Mutating a minibinder against Csm2

The target is the CRISPR system Cms protein Csm2 from Oribacterium sp. oral taxon 078: MADMKMNNGEKNYRKNPEQNSYGRTGQQEVHRNIDVKNYVDEAEKVIKALIERKSKKNMISTSKLRNLLSMSSDIYNEILMEKGSSLSKTIEAKICYMRVRFYYEAGREESVKAFLNEADAFEQIKKIEGSREKFFFFHHYLESLVAFHRYYVEKND

The starting binder is a 64-residue miniprotein: SEDEEQVEELREKLAEVLAEYEAGLDLKEAYKKLADIAEEYIDNEDAIEYLKEFLEEFEEEIEQ

All structures and outcomes here are model-based predictions, and none has been tested experimentally.

1. Binder Gln6, in helix 1, has no lasting contact with the target. Does Gln6→Glu bind better or worse than the starting design, our first incumbent? Worse, the model predicts. The variant cannot be placed reliably, and the contacts do not explain why.

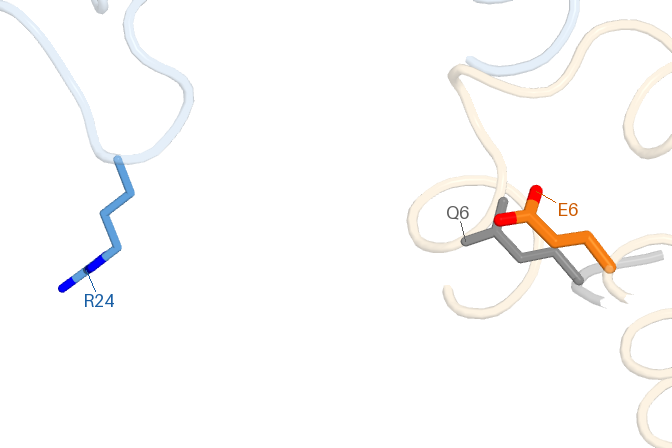
Gln6→Glu near target Arg24, with the old side chain gray, the new one orange and target residues blue. Here and below, any dashes link polar atoms that lie close in one sampled model; some don't hold up in repeat predictions, and the text doesn't count them.

2. Binder Asp36, in helix 2, forms a salt bridge with target Arg99. Is Asp36→Leu favourable or unfavourable for binding? Unfavourable, by prediction. The binding mode becomes uncertain, probably because leucine cannot pair with arginine's charge.

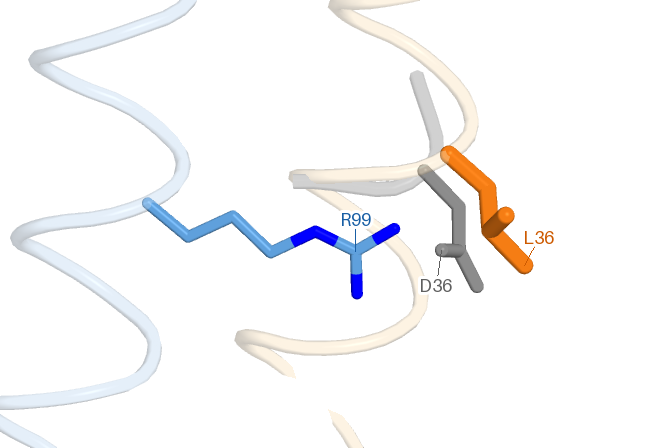
Asp36→Leu with target Arg99.

3. Binder Ile42, in a loop, rests against target Tyr103 and Ala106. Is Ile42→Asp affinity-enhancing, affinity-reducing or neutral? It is computed to be neutral, so the incumbent stays. Aspartate only grazes target Thr25, Tyr103, Gly107 and Lys113; the nearby lysine's charge may offset the lost hydrophobic packing.

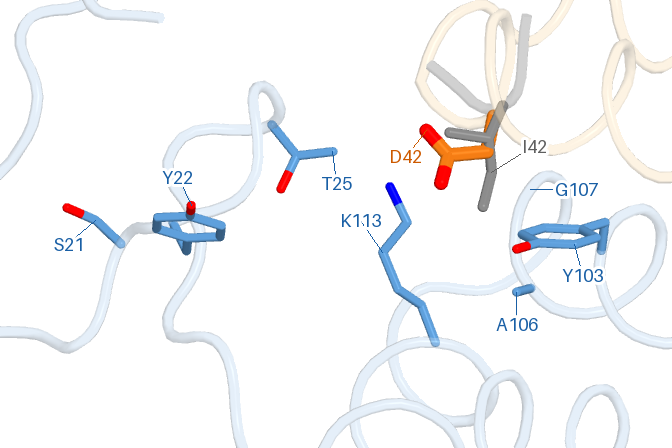
Ile42→Asp with target Thr25, Tyr103, Ala106, Gly107 and Lys113.

4. In binder helix 3, Lys52 packs and hydrogen-bonds with target Tyr104, close to the like charge of Arg108, while binder Glu59 does both with target Tyr97. Binder Lys32 brushes target Cys96 and Arg99, and binder Ser1 is free. Does Ser1→Trp + Lys32→Tyr + Lys52→Asp + Glu59→Gln bind better or worse? Far worse, in the prediction, with no dependable placement. Disturbed tyrosine contacts could be responsible, but no mutation is isolated.

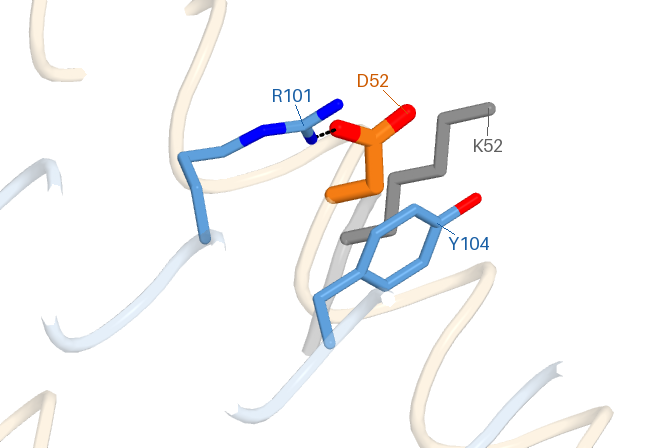
Lys52→Asp with target Arg101 and Tyr104.

5. In binder helix 2, Leu27 meets target Ala93, and Tyr31 covers target Ala93, Cys96 and Tyr97. Binder Asp26 and Glu45 skim target Lys89 and Arg108, respectively. Is Asp26→Glu + Leu27→Phe + Tyr31→Phe + Glu45→Lys favourable or unfavourable? Strongly unfavourable, as modelled. No clear arrangement emerges. The fit around target Ala93 may suffer, though the mutations cannot be judged separately.

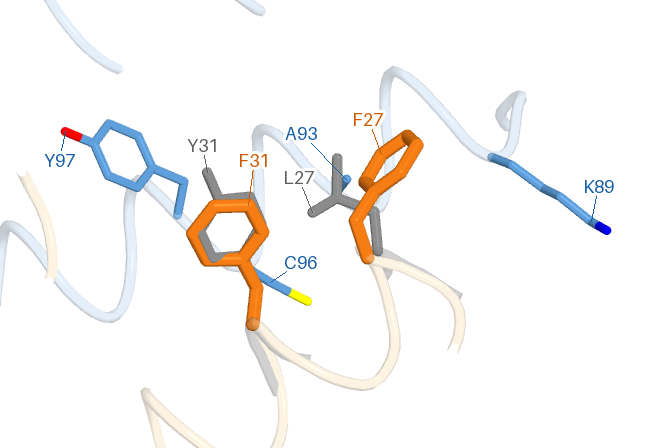
Tyr31→Phe and Leu27→Phe with target Lys89, Ala93, Cys96 and Tyr97.

6. Binder Ala35 nestles against target Arg99 and Val100. Binder Glu39 packs and hydrogen-bonds with target Tyr103 and pairs with Lys126; binder Glu49 pairs with target Arg108, and binder Asp26 grazes target Lys89. How does Asp26→Glu + Ala35→Ser + Glu39→Leu + Glu49→Met classify? Neutral in predicted affinity, and it is not kept. The binder docks differently: Glu26 lies along target Asn12, Tyr13 and Arg14, with a backbone hydrogen bond to Asn12. Binder Leu39 meets target Tyr97, binder Ser35 makes only glancing contact, and Met49 is free. The tie therefore says little about the original interface.

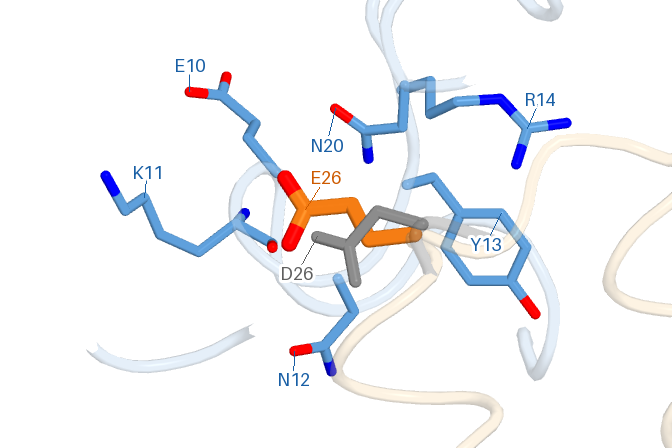
Asp26→Glu with target Asn12, Tyr13 and Arg14, the old binder laid onto the new pose.

7. Binder Ile48, in helix 3, lies against target Tyr104 and Gly107. Does Ile48→Met bind better or worse? Better, the model predicts, and it becomes the incumbent. Methionine keeps the same partners, and its flexible, unbranched chain may settle more easily over the backbone exposed at glycine.

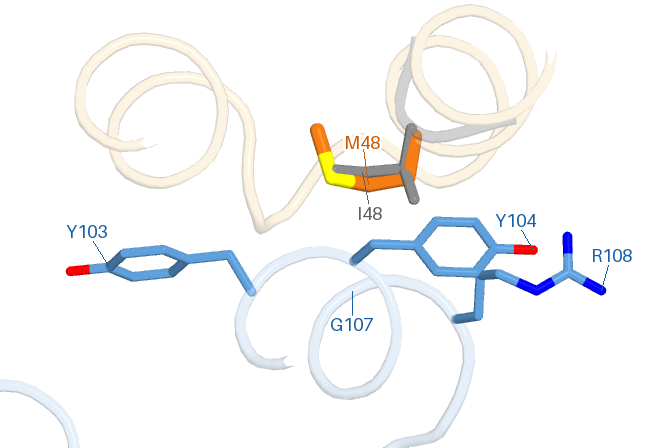
Ile48→Met with target Tyr103, Tyr104, Gly107 and Arg108.

8. Binder Ala35, in helix 2, sits against target Arg99 and Val100. Is Ala35→Glu favourable or unfavourable? Strongly unfavourable, by prediction. The variant has no trustworthy docking. Despite the nearby arginine, there is probably too little room for a long, charged side chain.

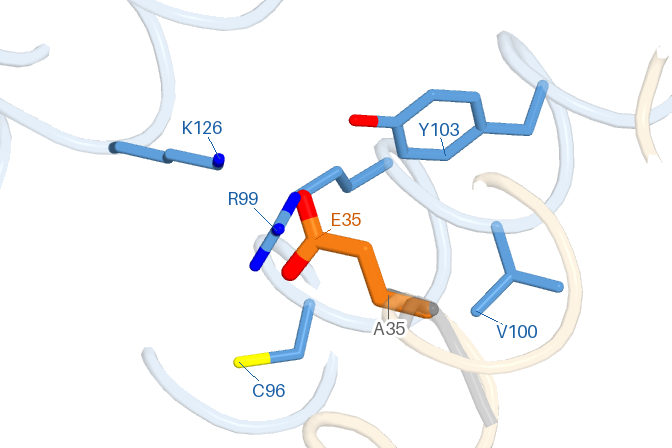
Ala35→Glu with target Arg99, Val100 and Tyr103, the variant laid onto the earlier pose.

9. At the same site, against target Arg99 and Val100, is binder Ala35→Phe affinity-enhancing, affinity-reducing or neutral? It is computed to be strongly affinity-reducing, again without a reliable placement. Since both charged and hydrophobic replacements fare badly, size is the likely limit.

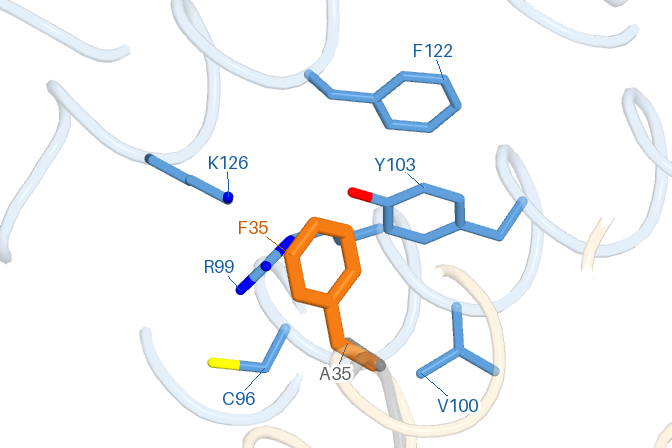
Ala35→Phe with target Arg99, Val100 and Tyr103, the variant laid onto the earlier pose.

10. Binder Glu45, in helix 3, lightly contacts target Gly107 and Arg108. Does Glu45→Lys bind better or worse? Far better, in the prediction, making it the new incumbent. Lys45 packs against target Arg108, as binder Glu49 and Lys52 now do, and binder Leu51 reaches target Tyr104. Binder Lys52 loses its hydrogen bond to that tyrosine and its close charge opposition with Arg108, while binder Ala35 loses target Val100. Simple charge pairing would favour glutamate, so the gain may come from helix 3 reseating. The same mutation was in variant 5, showing how a group can conceal a useful change.

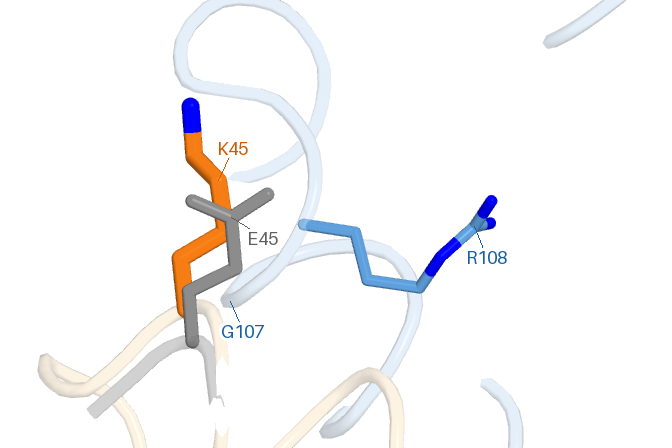
Glu45→Lys with target Gly107 and Arg108.

11. Binder Asp36 and Glu49 form salt bridges with target Arg99 and Arg108, respectively. Binder Glu39 hydrogen-bonds to target Tyr103, and binder Leu55 contacts target Tyr97, Val100 and Tyr104. Is Asp36→Lys + Glu39→Asp + Glu49→Arg + Leu55→Met favourable or unfavourable? Strongly unfavourable, as modelled. Met55 keeps leucine's partners, but Lys36 and Arg49 disengage, Asp39 packs without the hydrogen bond, and binder Leu34 leaves target Val100. The charge reversals facing target arginines are plausible causes, though neither is isolated.

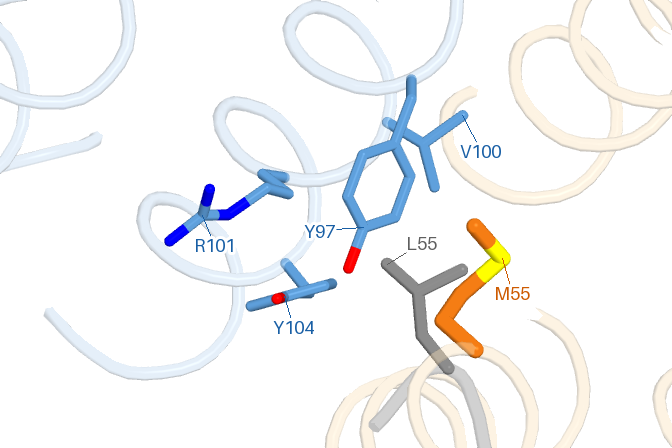
Leu55→Met with target Tyr97, Val100, Arg101 and Tyr104.

12. Binder Lys28 pairs with target Glu92 and lies on Ala93; binder Tyr31 covers target Ala93, Cys96 and Tyr97. Binder Glu39 and Glu59 hydrogen-bond to target Tyr103 and Tyr97, respectively. How does Lys28→Ile + Tyr31→Gln + Glu39→Asp + Glu59→Leu classify? As sharply reducing predicted affinity. The docking is unresolved, perhaps because charge pairing, aromatic packing and hydrogen bonding are all disturbed together.

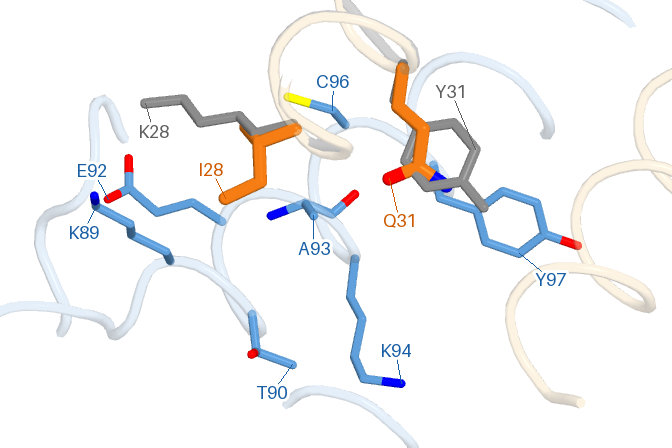
Tyr31→Gln and Lys28→Ile with target Glu92, Ala93, Cys96 and Tyr97, the variant laid onto the earlier pose.

13. Binder Leu34 contacts target Val100, binder Ile42 target Tyr103, and binder Lys52 target Tyr104 and Arg108; binder Leu18 is off the interface. Does Leu18→Met + Leu34→Ile + Ile42→Val + Lys52→Gly bind better or worse? Better, the model predicts, and all four pass into the incumbent. Met18 stays clear, Ile34 holds target Val100, Val42 adds target Ala106, and Gly52 just brushes target Tyr104. Binder Ala35 regains target Val100, and binder Glu39 pairs with target Arg99. Binder Lys32, Ala35 and Met48 lose packing with target Cys96, Tyr103 and Tyr104, respectively. Smaller side chains may permit a better fit, but the credit belongs to the group.

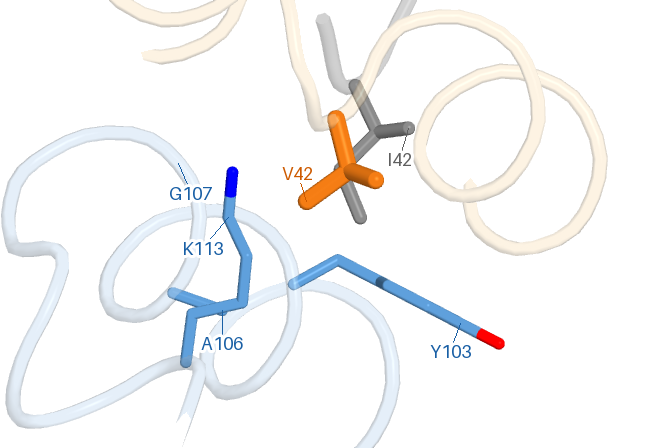
Ile42→Val with target Tyr103, Ala106, Gly107 and Lys113.

14. Binder Glu39, in helix 2, now pairs with target Arg99 while packing and hydrogen-bonding with Tyr103. Is Glu39→Tyr favourable or unfavourable? Strongly unfavourable, by prediction. Only the packing on target Tyr103 survives, and the binder shifts. A bulky, rigid ring may fit poorly here.

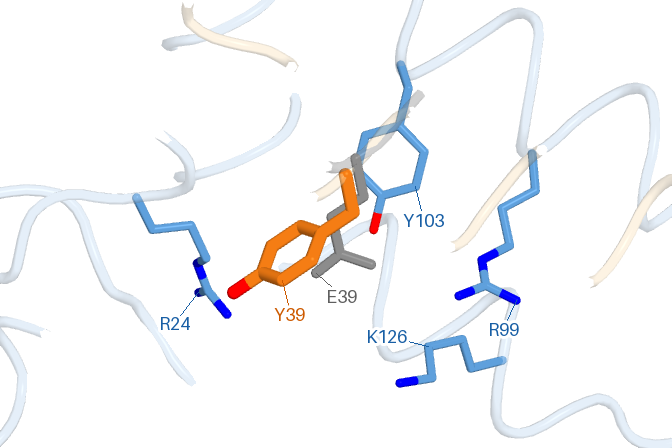
Glu39→Tyr with target Arg24, Arg99, Tyr103 and Lys126.

15. Binder Ala38 rests on target Tyr103, and binder Leu55 on target Val100. Binder Lys45 now only skims target Gly107 and Arg108, as binder Leu51 does target Val100 and Tyr104. Is Ala38→Val + Lys45→Ala + Leu51→Ala + Leu55→Gln affinity-enhancing, affinity-reducing or neutral? It is computed to be strongly affinity-reducing, with no convincing docking. Lost hydrophobic cover around target Val100 or crowding at Tyr103 could each contribute.

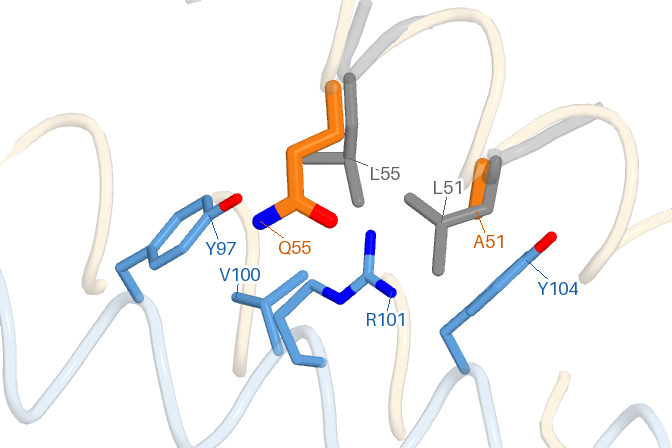
Leu55→Gln and Leu51→Ala with target Tyr97, Val100, Arg101 and Tyr104.

16. Binder Tyr31 spans target Ala93, Cys96 and Tyr97. Does Tyr31→Arg bind better or worse? Worse, in the prediction. Arginine keeps target Cys96 and Tyr97 and hydrogen-bonds to the Ala93 backbone; the binder shifts, and its Glu59 packs against target Tyr97. These additions apparently cannot replace tyrosine's fit on this largely nonpolar patch.

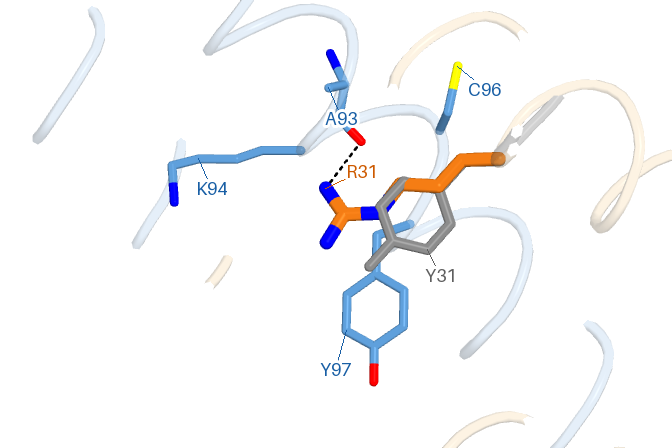
Tyr31→Arg with target Ala93, Lys94, Cys96 and Tyr97.

17. Binder Tyr31 covers that same patch, binder Asp43 pairs with target Lys113, binder Gly52 grazes target Tyr104, and binder Glu2 is free. Is Glu2→Gln + Tyr31→Ile + Asp43→Thr + Gly52→Arg favourable or unfavourable? Strongly unfavourable, as modelled, and the placement is uncertain. Losing the ring or the salt bridge, or adding bulk at position 52, might be responsible.

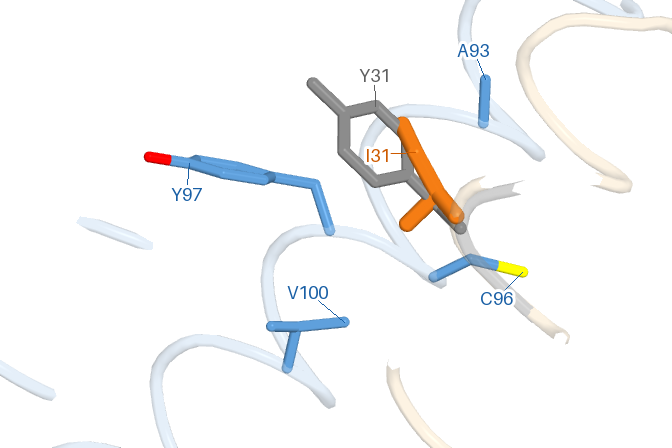
Tyr31→Ile with target Ala93, Cys96, Tyr97 and Val100, the variant laid onto the earlier pose.

18. Binder Glu39 engages target Arg99 and Tyr103. Binder Lys45 brushes target Gly107 and Arg108, binder Glu59 brushes target Tyr97, and binder Glu2 is free. How does Glu2→Arg + Glu39→Lys + Lys45→Met + Glu59→Asn classify? Neutral in predicted affinity, so the incumbent stays. The binder shifts, and Lys39 retains only packing on target Tyr103. Met45 keeps lysine's light contacts, and Arg2 stays free. Binder Asn59 hydrogen-bonds to target Tyr97 and binder Leu51 packs against target Tyr104, possibly compensating.

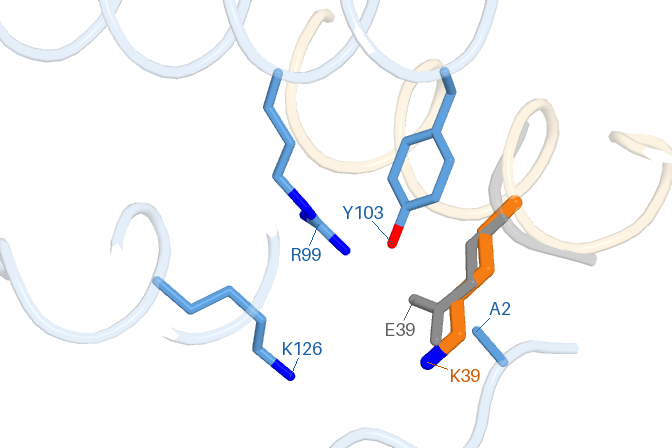
Glu39→Lys with target Ala2, Arg99, Tyr103 and Lys126.

19. Binder Glu39 has its salt bridge to target Arg99, plus packing and a hydrogen bond with Tyr103. Does Glu39→Gln bind better or worse? Neither; predicted binding is about equal, and the incumbent stays. Glutamine loses the salt bridge but keeps both interactions with target Tyr103, suggesting that shape matters more here than charge.

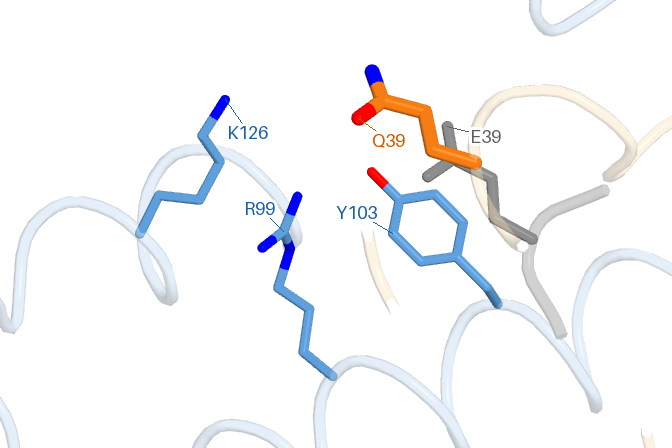
Glu39→Gln with target Arg99, Tyr103 and Lys126.

The best design is variant 13, carrying Leu18→Met + Leu34→Ile + Ile42→Val + Glu45→Lys + Ile48→Met + Lys52→Gly. It is predicted to bind far better than the start, with a confidently modelled interface.

Its sequence is: SEDEEQVEELREKLAEVMAEYEAGLDLKEAYKKIADIAEEYVDNKDAMEYLGEFLEEFEEEIEQ

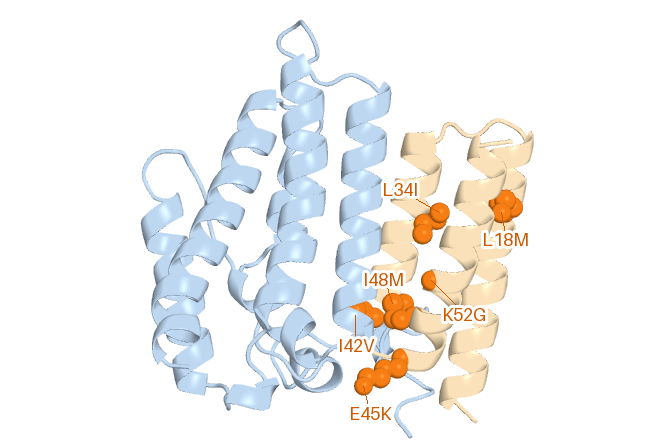
The final complex, with the target pale blue, the binder pale orange and side chains that differ from the start as orange spheres.

The predictions favour a binder whose helices 2 and 3 cover the target's helical face from Glu92 to Arg108. They favour tyrosine at binder position 31, over target Ala93, Cys96 and Tyr97, and a small side chain at 35, against target Arg99 and Val100. The best design also places binder Leu27 on target Ala93, binder Ile34 and Leu55 on target Val100, and binder Ala38 and Val42 on target Tyr103, although position 42 tolerates aspartate. Binder position 39 suits glutamate or glutamine beside target Tyr103. Near target Gly107 and Arg108, binder Met48 and Lys45 each bring a predicted gain, though methionine at 45 is tolerated in one combination.

Among the charge pairs, binder Asp36 with target Arg99 has the most direct support. Binder Lys28 with target Glu92 and binder Asp43 with target Lys113 persist but are never changed alone. The predictions argue against bulk at binder position 35, tyrosine at 39, and giving up Tyr31 or the acid at 36.